Tuning a nanobody against a DUF302 protein

The surface this nanobody covers is one face of a helix and the neighboring loop and strands of a DUF302 domain-containing protein from a Gammaproteobacteria bacterium. The helix mixes aromatic and acidic side chains, while the strands contribute arginines and some hydrophobic surface. Every structure and binding outcome here is computed, and none is measured.

Target sequence: MLVAACLSACAPARGHVQTPIIHAETRTKTFENVVFDLEFAITQRNFRITGRNDIGRGIRARGVKDFPQAMIIHFCNLTLAQEALELDPLFITHMPCRVAVYDHGERVTVTTTSLPEDSDEPRVNAFSRKLNIMLRRILNFAVQ

Starting nanobody: EVQLVESGGGLVQAGGSLRLSCVASGITLKGNLLAWYRQPPGNERDWVATISDYGTMYADSVKGRFTVSRDNAKNTLYLQMNSLEPEDTATYYCWDNDNDIWGQGTLVTVSS

Co-folded model of the target and the binder:
Amino acid sequence: MLVAACLSACAPARGHVQTPIIHAETRTKTFENVVFDLEFAITQRNFRITGRNDIGRGIRARGVKDFPQAMIIHFCNLTLAQEALELDPLFITHMPCRVAVYDHGERVTVTTTSLPEDSDEPRVNAFSRKLNIMLRRILNFAVQ
Amino acid sequence: EVQLVESGGGLVQAGGSLRLSCVASGITLKGNLLAWYRQPPGNERDWVATISDYGTMYADSVKGRFTVSRDNAKNTLYLQMNSLEPEDTATYYCWDNDNDIWGQGTLVTVSS
């Protein structure tokens, strides 16, 4: 059937995730409370918030008044950044760390991409694993 | 040129109150994550309170006694300190996370 072939060619299926995502969600906290707890957790782990992209506000300002709340928070720790870049300069493509917050109505999600842990260099993988653990703890705090 | 300046510290009796101010110049506090820290004599800086557009949080030792607030029009961060205890004696610093800038501090001394 042409519809089935088109769907198979056009849509990713569960289990085709090429970039792992760290995900947390809540059905009981507001978007605002999640953003606050996320930013607090970021700062308590010695990161500095370097920027915010309030995507939802931008879209609503263009006339889509009911668009959900959506924000990306950017953050950095220059000591960790130096460590990463000394291990592999290509880490710069993952900088700064960023976490997305989205209000689905019935739940609020907090997501980020994880650093790959499957390179050929064990020290790079160990650093990525360390940072991914920190990111998971930050996201989990924001939703708890 | 760019600075945070704390004021309002001083000597106060236990059970008393003080209000600290932190005035920013050369930067805008609106939208930023801001915090108060304190450094007791001979000790490391301890976190006291955090405020952003989305809420506030307090260290357990000050919860219910201290209130952080800000006035964006005056570009000023405040800390209202009530029911002060001798253990609150410290130099208090304001911090703007987004710009990574600290004030010079204001001393609070709480006497028995």

Numbering runs sequentially along each chain rather than following an antibody scheme. Each design is built on the baseline, meaning the best design so far, and compared with it.

The first swap is N97Y in CDR3, where Asn97 rests against target Thr43 and Arg48 and hydrogen-bonds to the backbone of Ile49. The predicted outcome is a large loss of affinity. The variant cannot be placed reliably on the target, so its contacts are unknown. Probably a bulky ring cannot replace a small amide that reaches the target's main chain.

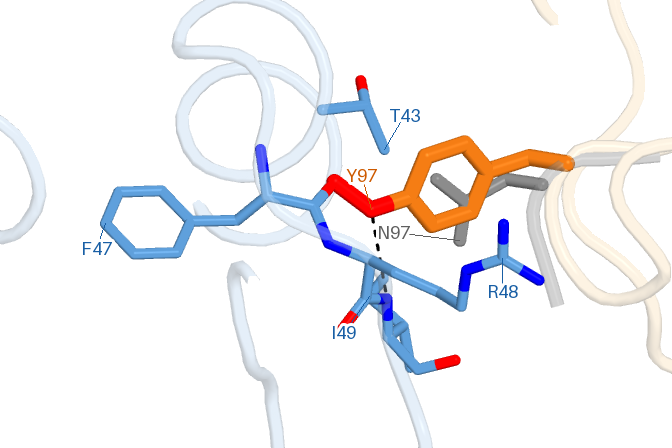
N97Y beside target Thr43, Phe47, Arg48 and Ile49, with the old side chain gray, the new one orange and target residues blue. Each close-up shows one of several predicted models, with close polar atoms joined by dashes; the text counts only contacts that most of the models share.

G31Q changes a CDR1 glycine whose backbone hydrogen-bonds to target Arg52. This variant gives a predicted drop in affinity, and no dependable binding mode emerges. Glycine allows backbone angles that other residues find costly, and the loop may need that freedom.

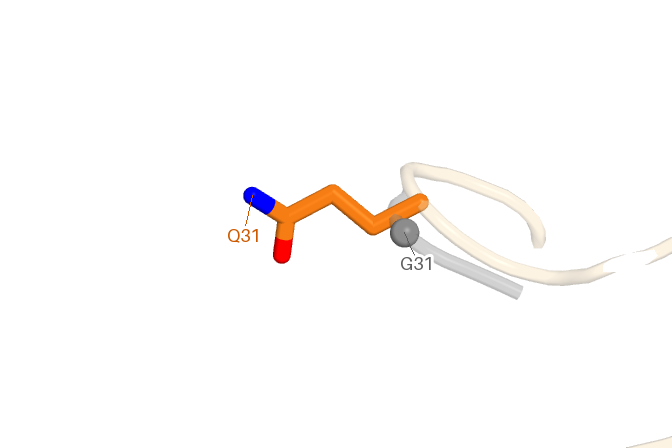
G31Q, with no target residue close enough to be drawn.

In CDR2, Met57 lies against target Phe36 and Phe40. Following M57I, modelled binding is reduced. The complex is too uncertain to read, but isoleucine branches close to the backbone and may fit these rings less easily than a long, flexible chain.

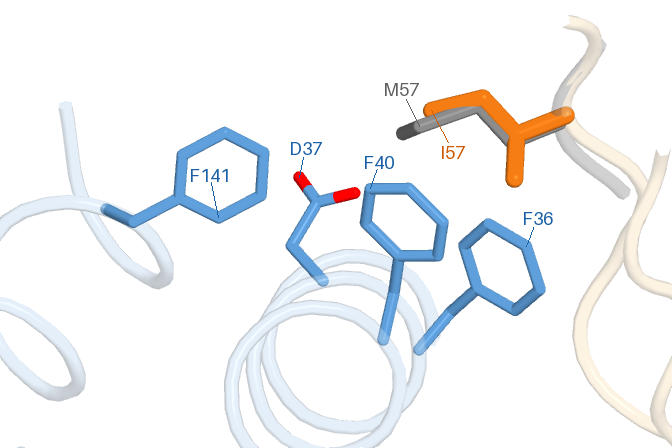
M57I near target Phe36, Asp37, Phe40 and Phe141.

N32D/I51W alters two peripheral residues: CDR1 Asn32 grazes target Arg52, and CDR2 Ile51 grazes Phe36. The pair makes a much weaker predicted binder, with no trustworthy placement. Tryptophan might disrupt the nanobody's own packing, or the new charge might unsettle CDR1, but the effects cannot be separated.

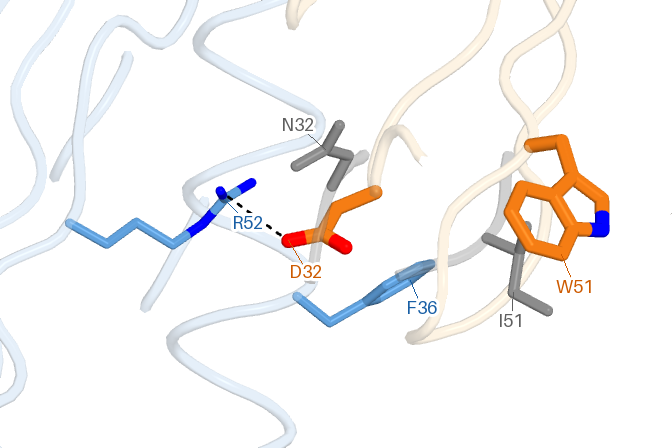
N32D/I51W with target Phe36 and Arg52.

G55L puts a side chain on a CDR2 glycine that only brushes target Phe36. With this swap, the target is expected to be held more weakly. The binding geometry is unresolved, though a plausible cause is strain in a turn that prefers glycine.

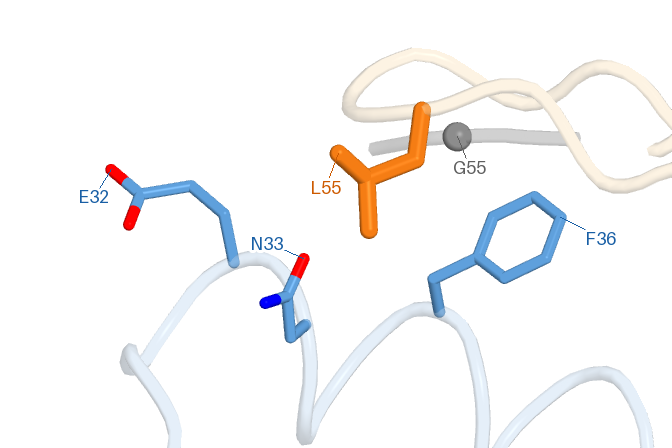
G55L near target Glu32, Asn33 and Phe36.

N32Y changes Asn32 alone, at its glancing contact with target Arg52. The computed result is a loss of affinity. Tyrosine can stack against arginine, but no convincing complex appears, and the ring may be too large for this spot.

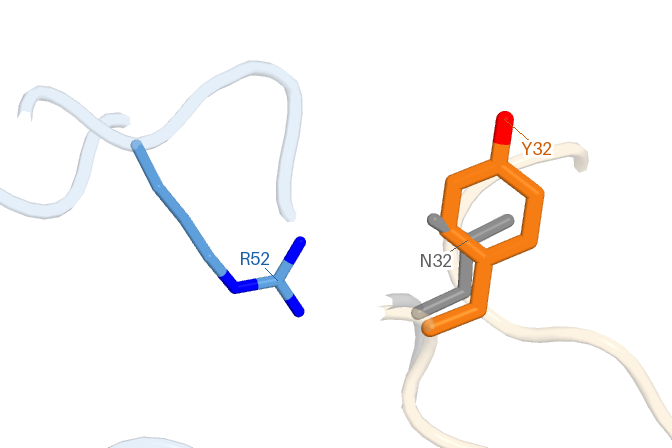
N32Y beside target Arg52.

G31R returns to the glycine whose backbone bonds to target Arg52. Predicted affinity falls sharply, and the nanobody finds no settled position. Beyond the cost of losing glycine, a positive charge may be unwelcome near target Arg52 and Arg57.

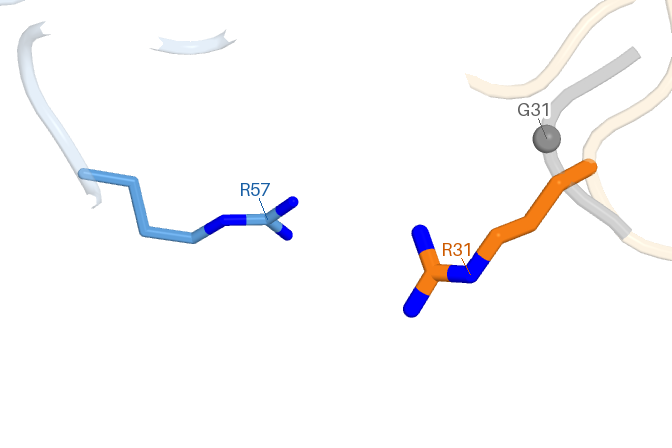
G31R near target Arg57.

G31D tries the opposite charge at that same backbone contact with target Arg52. Modelled binding is reduced, again without a reliable complex. Neutral, positive and negative replacements all do worse, which suggests that glycine's shape matters more than any charge pairing.

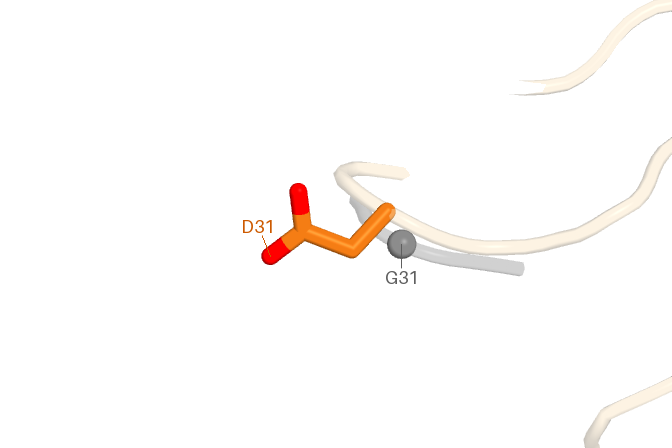
G31D, with no target residue near enough to show.

T50Y enlarges a CDR2 threonine that sits against target Phe36 and Phe40. This design is a weaker predicted binder, and its placement is uncertain. An aromatic partner for two phenylalanines sounds attractive, but Thr50 already touches them, so there is probably little room for a ring.

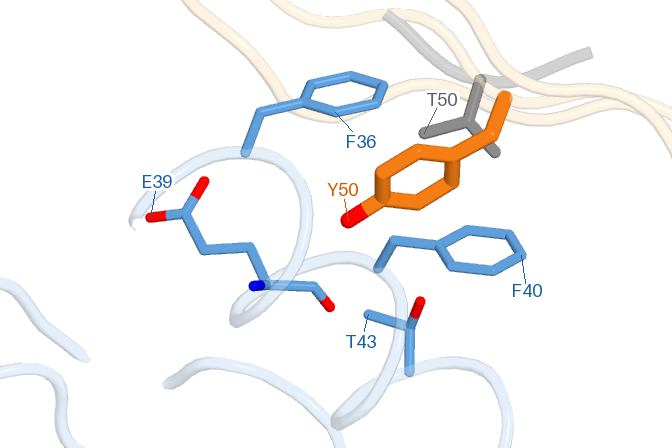
T50Y among target Phe36, Glu39, Phe40 and Thr43.

N32H is another replacement for the asparagine skimming target Arg52. The target is expected to be held about equally tightly, so the baseline still stays at the starting sequence. His32 makes the same marginal contact. Being polar and smaller than tyrosine, it seems to fit without adding anything.

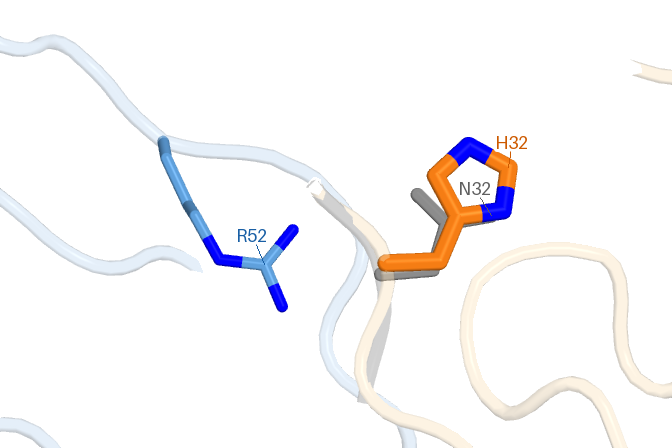
N32H beside target Arg52.

D98E lengthens a CDR3 aspartate that forms a salt bridge with target Arg52 and a backbone hydrogen bond to Arg48. The predicted outcome is a gain of affinity, and this becomes the baseline. Glu98 keeps the salt bridge and now leans on target Ile49, although the backbone bond is not seen in this model. The extra methylene likely adds hydrophobic contact while keeping the charge within reach.

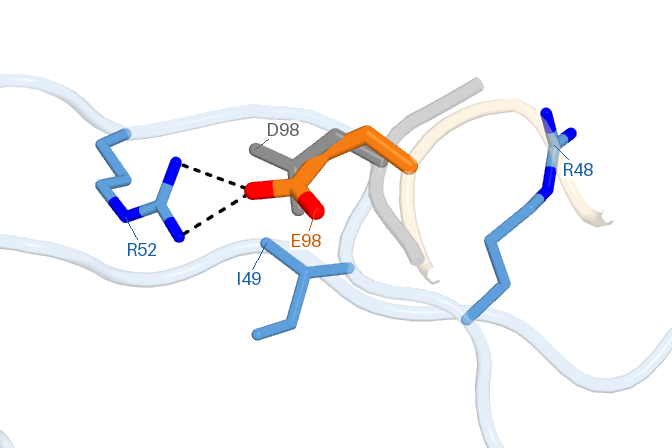
D98E with target Arg48, Ile49 and Arg52.

Next is L33F/D100E. CDR1 Leu33 contacts target Glu39, Thr43 and Ile49, while CDR3 Asp100 only grazes Arg48 in the current baseline. Predicted affinity rises substantially, and both swaps are carried forward. Phe33 keeps the leucine's partners and also reaches target Phe40, while Glu100 lies along Arg48 and forms a salt bridge with it. Fuller packing and a longer reach for the acid could both help, but neither swap is tested alone.

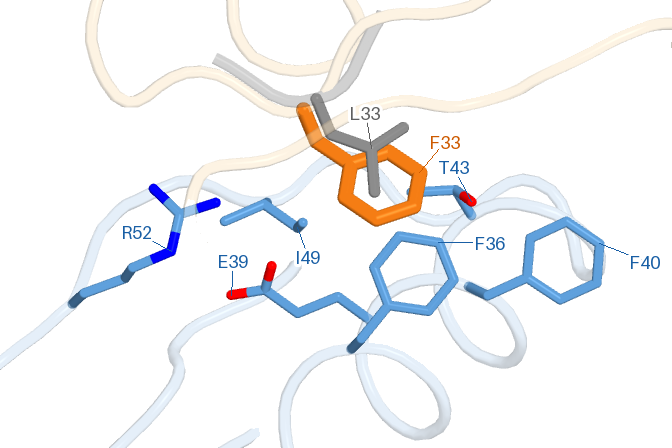
L33F among target Phe36, Glu39, Phe40, Thr43, Ile49 and Arg52.

M57K introduces a charge where Met57 meets target Phe36 and Phe40. Modelled binding is enhanced, and Lys57 joins the baseline. It touches the same rings, while Glu100 loses its salt bridge to target Arg48, so the contacts do not explain the gain. Unlike isoleucine, lysine keeps a long unbranched chain, and its charge may suit the aromatic faces and nearby target Asp37.

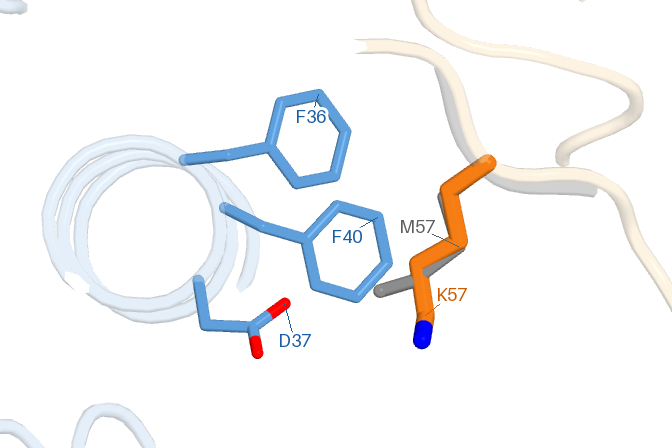
M57K near target Phe36, Asp37 and Phe40.

F33R replaces the ring nestled among target Glu39, Phe40, Thr43 and Ile49. It makes a far weaker predicted binder, with no credible complex. Although Glu39 offers an opposite charge, this site accommodates leucine and phenylalanine, and partly burying an arginine there is probably too costly.

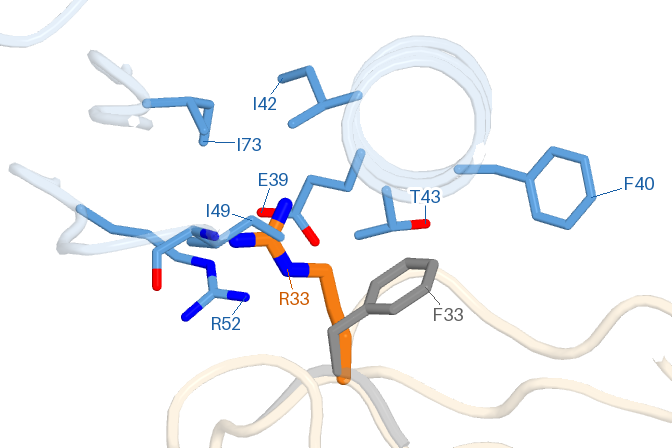
F33R, laid onto the earlier design's pose, near target Glu39, Phe40, Thr43, Ile49 and Arg52.

Y54N shrinks the CDR2 tyrosine that spans target Glu32, Val35, Phe36 and Met71. With this swap, the target is expected to be held much more weakly. Asn54 retains Val35 and Phe36 but no longer reaches Glu32 or Met71. Lys57 gains a salt bridge to target Asp37, which apparently cannot make up for the surface the ring covered.

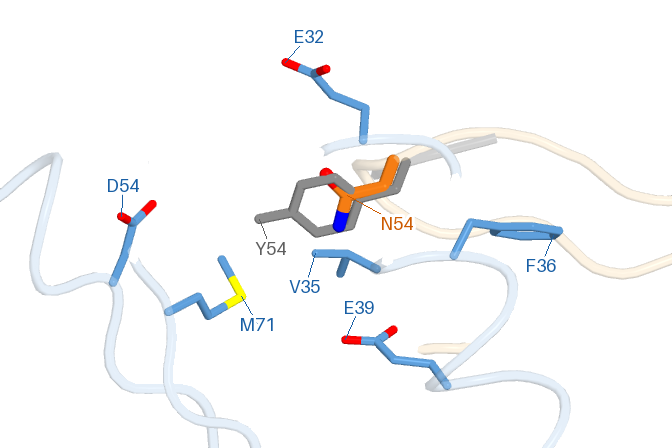
Y54N with target Glu32, Val35, Phe36, Glu39 and Met71.

N97Q/E100Y changes two CDR3 residues. In this baseline, Asn97 touches target Thr43 and hydrogen-bonds to the backbones of Phe47 and Ile49, while Glu100 lies against Arg48. The predicted outcome is a large loss of affinity. Gln97 keeps Thr43 and the Phe47 bond but loses the Ile49 bond, and Tyr100 still touches Arg48 without a complementary charge. Either change could be responsible, though the missing bond fits the idea that position 97 needs asparagine's short reach.

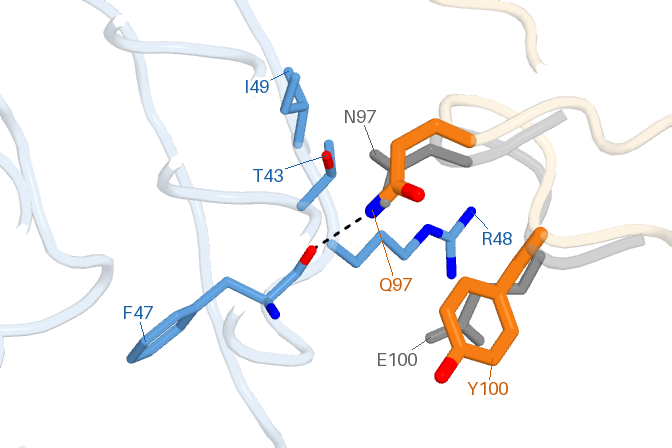
N97Q/E100Y with target Thr43, Phe47, Arg48 and Ile49.

The best design overall is L33F/M57K/D98E/D100E. It is predicted to bind far better than the starting nanobody, and its interface is modelled with confidence. Glu98 also shows the backbone hydrogen bond to target Arg48 in this complex.

Final nanobody: EVQLVESGGGLVQAGGSLRLSCVASGITLKGNFLAWYRQPPGNERDWVATISDYGTKYADSVKGRFTVSRDNAKNTLYLQMNSLEPEDTATYYCWDNENEIWGQGTLVTVSS

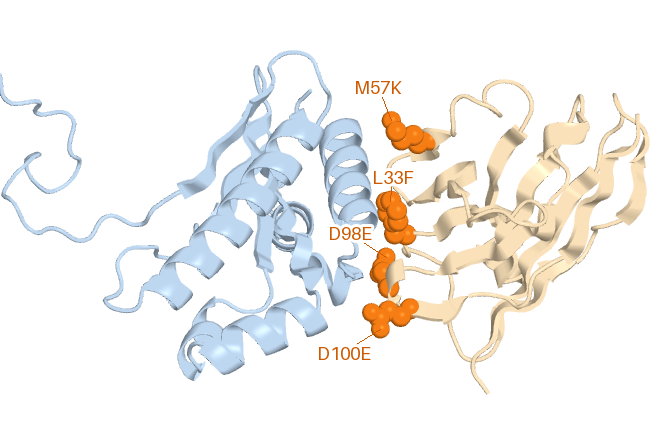
The whole final complex, with the target pale blue, the nanobody pale orange and side chains that differ from the start as orange spheres.

For this target, the predictions favor close hydrophobic coverage of the helix and acidic partners for the strand arginines. On the helix side, they favor binder Tyr54 across target Glu32, Val35, Phe36 and Met71, and a hydrophobic residue at binder position 33, best as phenylalanine in the design that also gained Glu100. Target Phe36 and Phe40 suit a compact residue at binder position 50 and a long, unbranched one at 57, preferably lysine. Binder Trp47 and Trp95 contact target Phe40 and Thr43 respectively, but neither is varied here.

On the strand side, the predictions favor binder Asn97 bonding to the target backbone at Phe47 and Ile49, Glu98 pairing with target Arg52, and, less certainly, Glu100 beside target Arg48. They argue against replacing binder Gly31 or Gly55, putting tyrosine at 32, 50 or 97, placing arginine at 33, or trading the Tyr54 ring for a small amide. Modest extensions of existing contacts generally fare better in these models than large rings added where a small residue already sits.